Client: A glutamate sits on a strand of my target, a charged residue in a largely hydrophobic site. The protein is an ABM domain-containing protein from Alphaproteobacteria, and the binder is a nanobody.

The target sequence is: MTTGSKAEVHVVAVLKARPGKGAALLEALEAIIPAVRREDGCIRYELTVDRADADRAVMLEVWRDEAALGRHETAAPFVSLAACFDELLAEPVALLKLQHRM

The starting nanobody is: EVQLVESGGGLVQPGGSLTLSCAASGSTSSIILMAWYRQAPGKKRELVAGINSEDEEFYMDSVKGRFTISRDNAKNSVYLQMNSLRAEDTAVYYCAAYTGGPYGALYWGQGTLVTVSS

In silico complex, binder last:
């Protein structure tokens, strides 16, 4: 179901790996995907990679509401991933929380 | 900014107990999660336990039943009670605080060493 209710939160998160860390970043992201997809309120959690830049990963997410996203942000899968950010990321995660329109 | 100071590490025999403390200061009202991680020599830093602003706790399987996380809001502090310690629990333990949101950050303490050996 891709047509959201007005409560659904769409997220685009861009993660730029440090030079030489692209594969490690993708492995870390892939490792948590099954657990995140089982979280209550996770509608979509998809890993993509910029076709022009293999070091730029983009998470495409849909959460049932703000509460579900909030629980995800403090859940073990995400918290485990976040501990790797200093090592893996060239810059802070660029994150947009979006309201679906059409 | 959030500053975190850990304490309570030390040398303990197998089967023993330790309590780690982490005091938070600075912009603490924005913290949505406090957590303990550990890093053994030659290994990746790993999550151990966490407690969020609604007092919901979680534990990794390797420590369930032996470790307890708790929080004292009056002191802006988080504690890790470690019981039944094993040699494999030897690590530098780090307190972490996460502020969440699109501009959220993960803050780290400097770590406290726990050594479990006879």
């Amino acid at each position: 179901m891709t047509t959201g209710s007005k409560a659904e939160v769409h997220v685009v998160a861009v993660l730029k790996a440090r030079p030489g860390k692209g594969a490690a970043l993708l492995e870390a992201l892939e490792a948590i995907i099954p657990a995140v997809r089982r979280e209550d309120g996770c509608i979509r959690y998809e890993l993509t990679v910029d076709r022009a830049d293999a070091d730029r990963a983009v998470m495409l997410e849909v959460w049932r509401d703000e509460a579900a996203l909030g629980r995800h942000e403090t859940a073990a899968p995400f918290v485990s991933l976040a501990a790797c950010f200093d090592e893996l990321l060239a810059e802070p995660v660029a994150l947009l929380k979006l309201q679906h329109r059409m | 900014e959030v500053q975190l100071v850990e304490s309570g590490g030390g040398l303990v025999q197998p089967g023993g107990s330790l309590t780690l403390s982490c005091a938070a200061s600075g912009s603490t009202s924005s913290i949505i999660l406090m957590a303990w991680y550990r890093q053994a020599p030659g290994k990746k830093r790993e999550l151990v336990a966490g407690i969020n602003s609604e007092d919901e706790e979680f534990y990794m399987d390797s420590v369930k039943g032996r470790f307890t996380i708790s929080r004292d809001n009056a002191k802006n502090s988080v504690y890790l009670q470690m019981n039944s310690l094993r040699a494999e629990d030897t690590a530098v333990y780090y307190c972490a605080a996460y502020t969440g949101g699109p501009y959220g950050a993960l803050y780290w303490g400097q770590g406290t060493l726990v050594t479990v050996s006879s």

Consultant: Every structure and outcome here comes from computed predictions of the interface, with no measured affinity behind it. Numbering runs sequentially along each chain, without an antibody scheme. Each mutant is made from, and compared with, the best design so far, the incumbent.

Client: What does Ala105Leu, in the nanobody's CDR3, do?

Consultant: It is predicted to improve binding, and is carried forward. The starting design has no reliable placement on the target, so there are no earlier contacts to compare. Leucine adds hydrophobic bulk but makes no consistent contact here, leaving the gain unexplained.

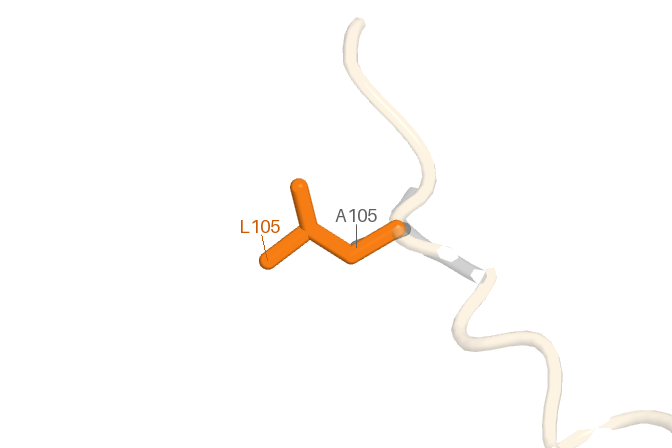
Ala105Leu, with the old side chain gray and the new one orange; target residues, otherwise blue, are too distant to draw. Only one of the repeated predictions is pictured each time, with dashes for its possible hydrogen bonds; the text counts only contacts that most of the models share.

Client: And Leu106Asn, next door?

Consultant: This mutant is less likely to bind, by the model, so leucine stays. Leu106 rests against Ala83 on a target helix, and with asparagine the nanobody no longer settles into a credible pose. A polar amide is probably a poor partner for alanine's methyl group.

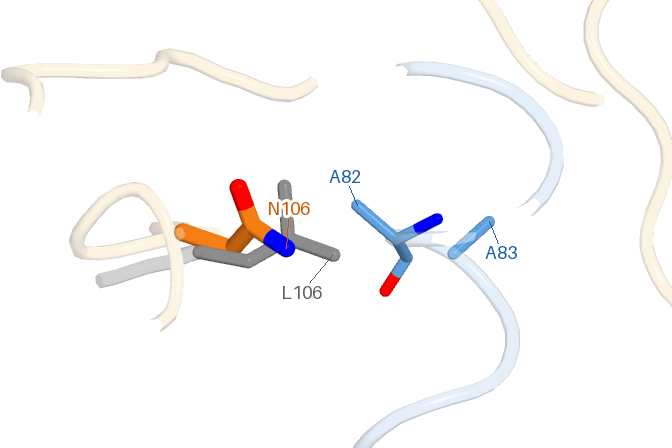
Leu106Asn beside target Ala82 and Ala83.

Client: How does Tyr98Leu, earlier in CDR3, fare?

Consultant: It is predicted to be beneficial, and joins the incumbent. Tyr98 lies against target Val79 and hydrogen-bonds to its backbone, whereas leucine only grazes target Glu73. Giving up those contacts does not explain a gain, though a smaller side chain may let the loop sit more comfortably.

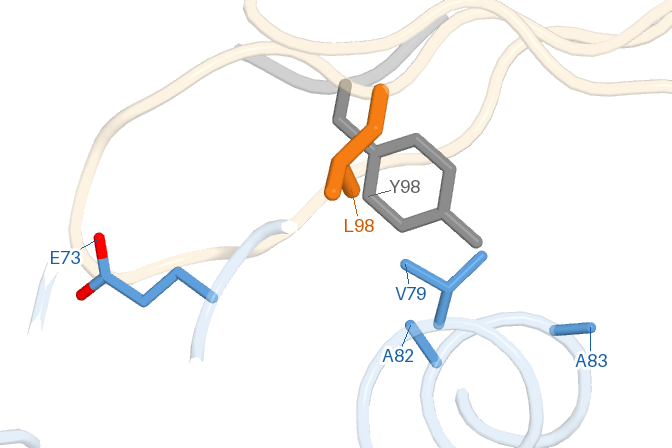
Tyr98Leu with target Glu73, Val79, Ala82 and Ala83.

Client: What about Glu54Asp in CDR2?

Consultant: The prediction is neutral, and Glu54 remains. The mutation shortens the side chain while keeping its charge, and neither acid has a lasting contact with the target.

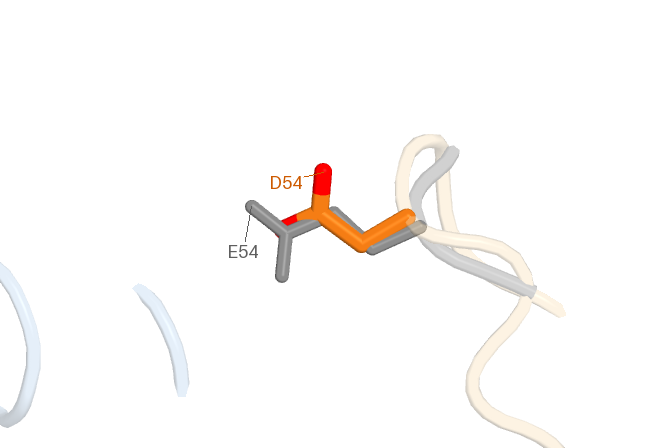
Glu54Asp, with no target residue near enough to draw.

Client: What happens with Pro102Tyr in CDR3?

Consultant: By the model, this mutant is more likely to bind, and it becomes the incumbent. Proline only brushes target Val93 and Leu95. Tyrosine nestles among target Glu61, Leu69, His72, Glu73, Phe78 and Leu95, hydrogen-bonding to His72 and to Glu61, the strand glutamate, while its backbone bonds to Glu73. A ring tipped with a hydroxyl suits such a mixed pocket.

The binder's Tyr103 also trades target Pro92 for Ala13 and Phe78, and its Ile32 reaches target Glu73. The gain may therefore reflect a resettling of the interface as well as the tyrosine's own contacts.

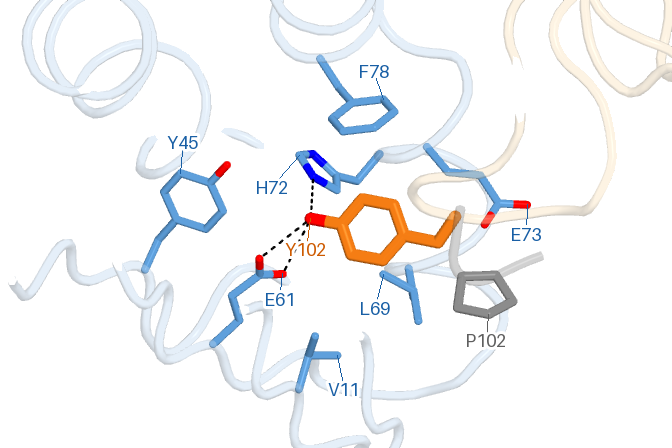
Pro102Tyr, with the old binder laid onto the new pose, among target residues including Glu61, Leu69, His72, Glu73 and Phe78.

Client: What of Ser53Asn + Gly101Glu, in CDR2 and CDR3?

Consultant: Together they are predicted to be helpful, and both are kept. Position 53 holds no steady contact either way, and Glu101 loses glycine's light touch on target Glu73. Elsewhere, binder Tyr103 gains a hydrogen bond to target Glu61, while binder Ile32 and the Tyr102 backbone let go of Glu73. The effect seems indirect, and neither mutation can be credited alone.

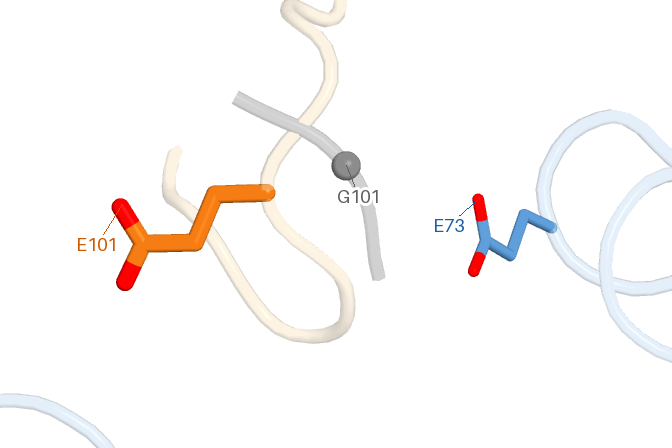
Gly101Glu near target Glu73.

Client: And Glu54Asp on this background?

Consultant: Again it is predicted to be neutral, and is not adopted. Neither side chain engages the target, so the length of this acid appears to matter little.

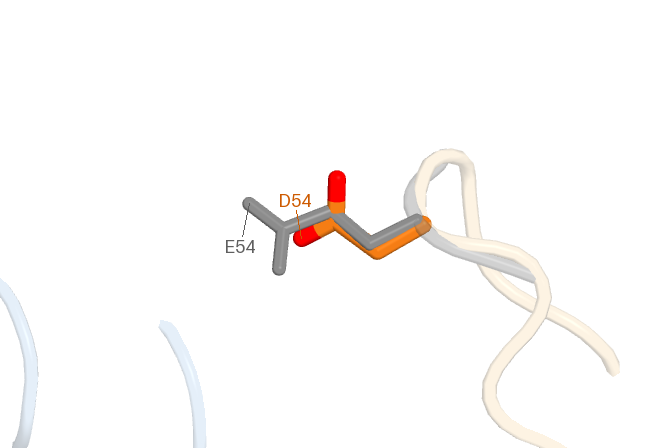
Glu54Asp, without any target residue in drawing range.

Client: How about Leu106Glu?

Consultant: It is predicted to be strongly deleterious, and the incumbent stands. Leucine covers target Ala82 and Ala83, while glutamate holds neither. Binder Leu105 picks up Ala83, but Tyr102 loses target Val11 and Leu69, and Tyr103 loses its hydrogen bond to target Glu61. Burying a carboxylate against alanines is costly, which plausibly unsettles the rest of the loop.

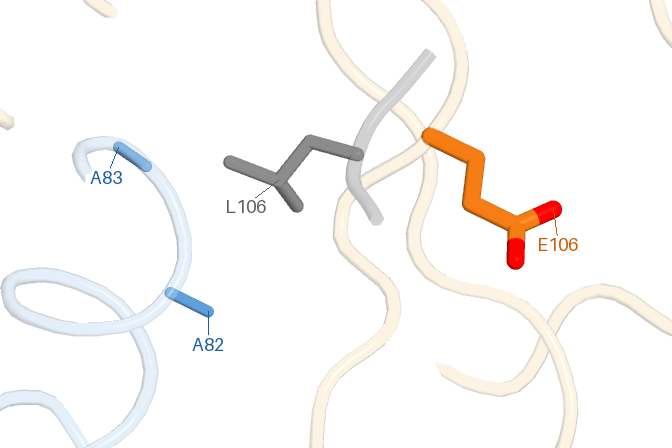
Leu106Glu beside target Ala82 and Ala83.

Client: What does Asn53Thr + Leu105Ala do?

Consultant: The pair is predicted to be harmless, with no gain to carry forward. Position 53 stays out of contact. Leu105 by now leans on target Phe85, whereas alanine just skims target Asp86. So the leucine that helps the starting design looks dispensable here, at least alongside Thr53.

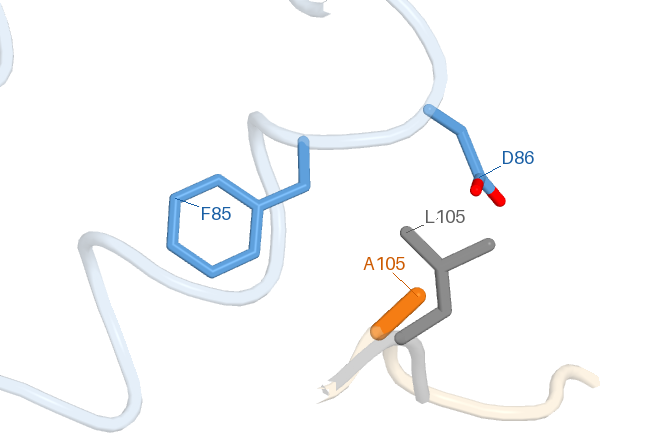
Leu105Ala with target Phe85 and Asp86.

Client: And Tyr103Pro in CDR3?

Consultant: This mutant is about as likely to bind as the incumbent, by the model, so Tyr103 stays. Tyrosine spans target Ala13, Leu15, Phe78, Phe85, Val93 and Leu95, and hydrogen-bonds to Glu61. Proline retains only Phe78, Val93 and Leu95. Binder Ile32 and the Tyr102 backbone regain target Glu73, though Tyr102 loses target Val11. The remaining hydrophobic contacts may suffice, or the regained ones may compensate.

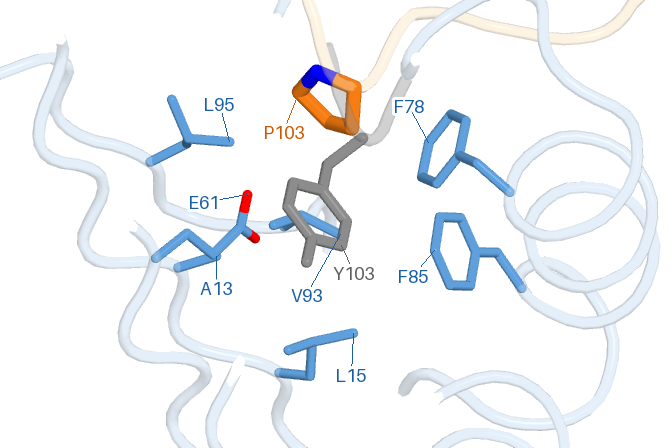
Tyr103Pro among target Ala13, Leu15, Glu61, Phe78, Phe85, Val93 and Leu95.

Client: What about Phe58Ile + Tyr103Phe, in CDR2 and CDR3?

Consultant: They are predicted to be neutral, and neither is kept. Isoleucine meets target Ala76 and Val79 just as Phe58 does. Phe103, lacking the hydroxyl, gives up the bond to target Glu61 and also the contact with Leu15, but keeps the other hydrophobic partners. That suggests the hydrogen bond is optional.

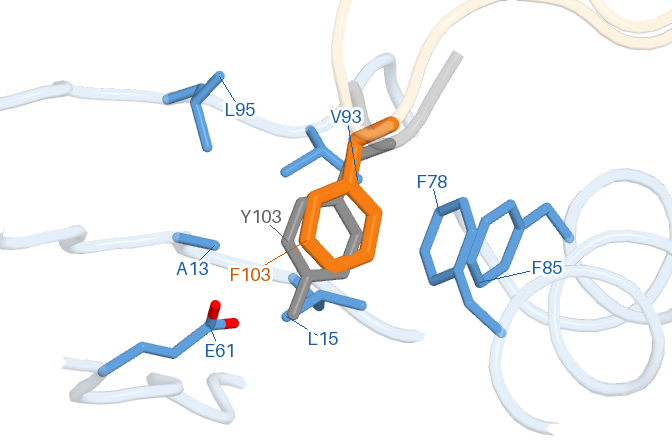
Tyr103Phe with target residues including Leu15, Glu61, Phe78 and Phe85.

Client: What happens with the reversal, Tyr102Pro?

Consultant: Predicted binding is essentially unchanged, and the incumbent keeps tyrosine. Proline makes no stable contact, forfeiting the pocket and the hydrogen bonds to target Glu61 and His72. Binder Tyr103 shifts toward target Glu73 and away from Ala13, Glu61 and Phe85. The contacts do not explain why this costs so little. Asn53 and Glu101 have arrived since tyrosine came in, so its benefit may depend on the background.

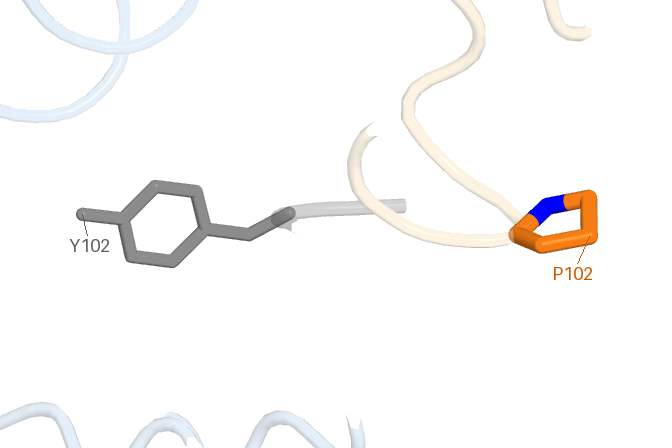
Tyr102Pro, with the old binder laid onto the new pose and no target residue close enough to draw.

Client: How does Leu105Ser fare?

Consultant: It is predicted to be harmless, but is not taken up. Leucine's hydrophobic contact with target Phe85 gives way to a hydrogen bond from serine to target Asp86. With both a ring and an acid nearby, this position seems able to use either chemistry.

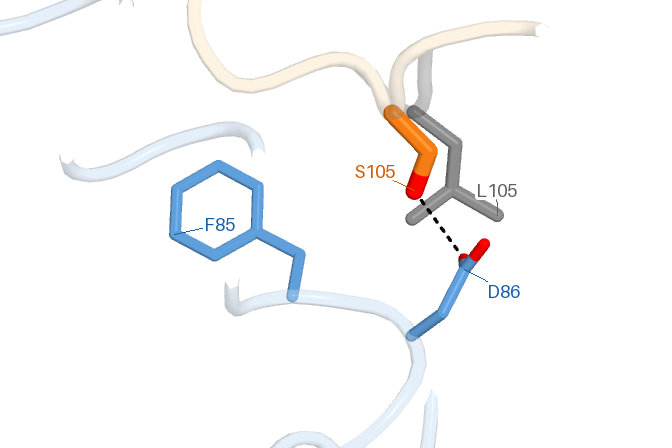
Leu105Ser beside target Phe85 and Asp86.

Client: And Asn53Asp + Tyr103Pro?

Consultant: The model makes this mutant neither more nor less likely to bind, so nothing changes. Asp53, like asparagine, finds no steady partner. Pro103 again keeps target Phe78, Val93 and Leu95 while shedding tyrosine's other contacts. Target Glu73 gains packing from binder Ile32 and Leu98 and a hydrogen bond from the Tyr102 backbone, which may offset the loss.

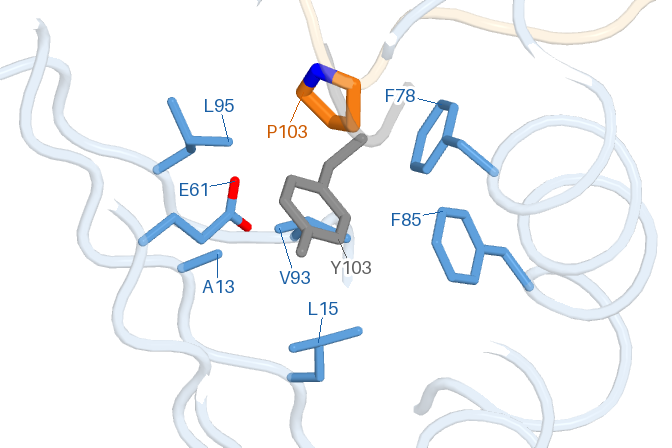
Tyr103Pro with target residues including Glu61, Phe78, Val93 and Leu95.

Client: What does Leu106Asn do in the present incumbent?

Consultant: It is predicted to impair binding severely, and is dropped. Asparagine abandons target Ala82 and Ala83. Binder Tyr102 also loses target Val11 and Glu61, hydrogen bond included, while Tyr103 picks up target Glu73. Since neutral asparagine suffers as glutamate does, the likely problem is the loss of hydrophobic cover for the helix, more than charge itself.

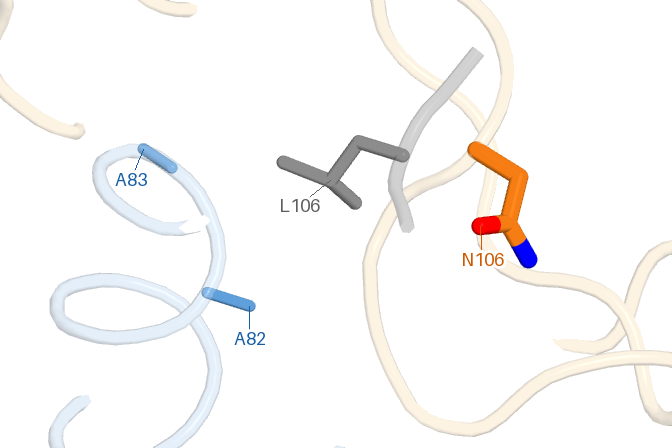
Leu106Asn next to target Ala82 and Ala83.

Client: What about Ile32Leu in CDR1?

Consultant: That is predicted to be neutral, and Ile32 remains. Isoleucine sits against target Thr74, while its differently branched isomer makes only a glancing contact. A snug fit at this spot apparently adds little.

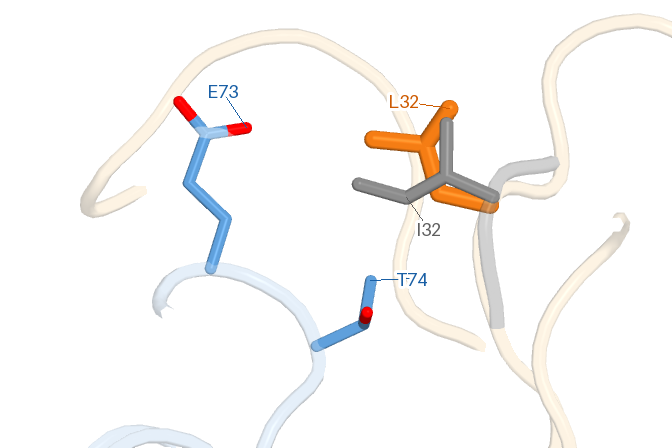
Ile32Leu near target Glu73 and Thr74.

Client: And Tyr102Arg?

Consultant: It is predicted to be harmless, though it does not displace the incumbent. One might expect arginine to pair with target Glu61, but it leaves tyrosine's pocket and merely brushes target Pro92. Binder Tyr103 moves as it does with Pro102, gaining target Glu73 and losing Ala13, Phe85 and the bond to Glu61.

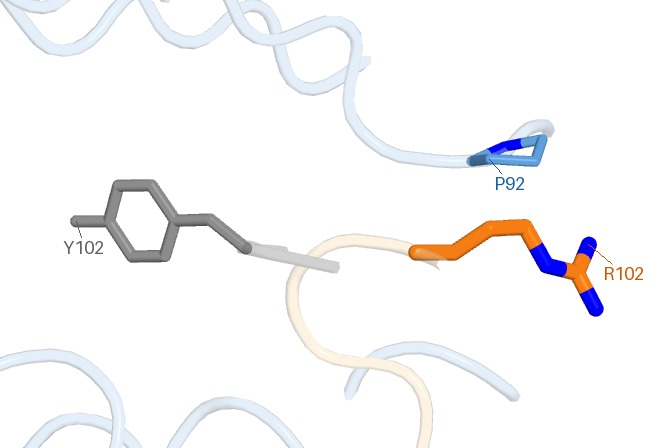
Tyr102Arg near target Pro92, with the old binder laid onto the new pose.

Client: How about Tyr102His?

Consultant: By the model, binding is about equally likely, and tyrosine is retained. Histidine is aromatic and can form hydrogen bonds, yet it takes over none of tyrosine's contacts and only grazes target Pro92. Binder Tyr103 makes the same shift toward target Glu73.

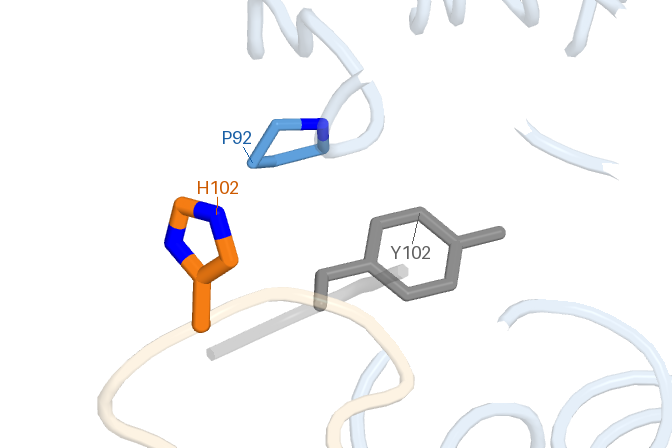
Tyr102His beside target Pro92, with the old binder superimposed on the new pose.

Client: What does Tyr102Thr do?

Consultant: It too is predicted to be neutral, and is not kept. Small, polar threonine leaves the pocket for a faint contact with target Pro92, and binder Tyr103 exchanges the same partners. Such different replacements behaving alike suggests that the loop has an alternative arrangement that asks little of position 102.

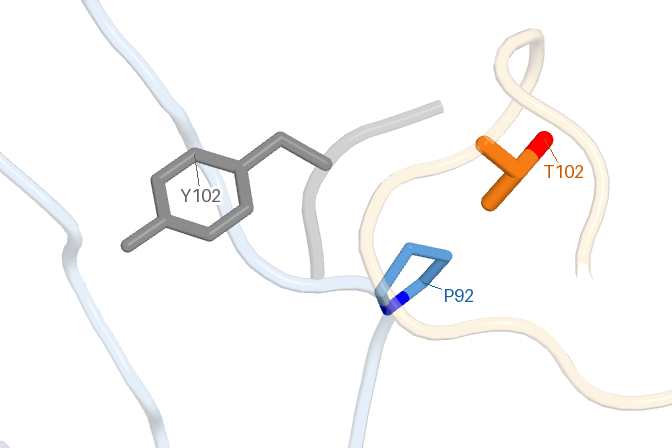
Tyr102Thr and target Pro92, with the old binder overlaid on the new pose.

Client: Which design comes out best overall?

Consultant: The one carrying Ser53Asn + Tyr98Leu + Gly101Glu + Pro102Tyr + Ala105Leu. By the model, it is far more likely to bind than the start, and its interface is predicted with confidence.

Its sequence is: EVQLVESGGGLVQPGGSLTLSCAASGSTSSIILMAWYRQAPGKKRELVAGINNEDEEFYMDSVKGRFTISRDNAKNSVYLQMNSLRAEDTAVYYCAALTGEYYGLLYWGQGTLVTVSS

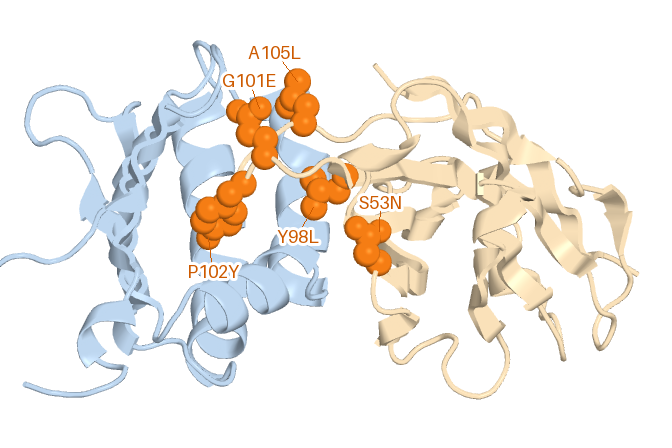
The whole final complex, target pale blue and binder pale orange, with side chains that differ from the start as orange spheres.

Client: So what does this target want from a binder?

Consultant: Most clearly, the predictions favor a hydrophobic side chain at binder position 106, where leucine covers target Ala82 and Ala83. The framework works on the same helical stretch: Trp108 and Tyr37 meet target Ala83, Tyr37 hydrogen-bonds to the backbone of target Val79, and Leu47 lies on target Ala76, Val79 and Ser80. From the binder's loops, Leu33 touches target Thr74 and Val79, and Asn52 hydrogen-bonds to Thr74. These supporting residues are never varied, so their importance is inferred from contacts alone. Nearby, binder positions 32 and 58 tolerate the hydrophobic swaps tried.

In CDR3, the predictions favor leucine over tyrosine at 98, and Asn53 with Glu101 as a cross-loop pair, for reasons the contacts leave unclear. Position 103 keeps nonpolar contact with target Phe78, Val93 and Leu95 whether it is tyrosine, phenylalanine or proline. Tyr102, reaching target Glu61 and His72, and Leu105 are each predicted to help on arrival but are later replaceable, so a rich set of contacts need not mean a residue is essential. What the predictions say to avoid is a polar or charged side chain, such as asparagine or glutamate, at 106.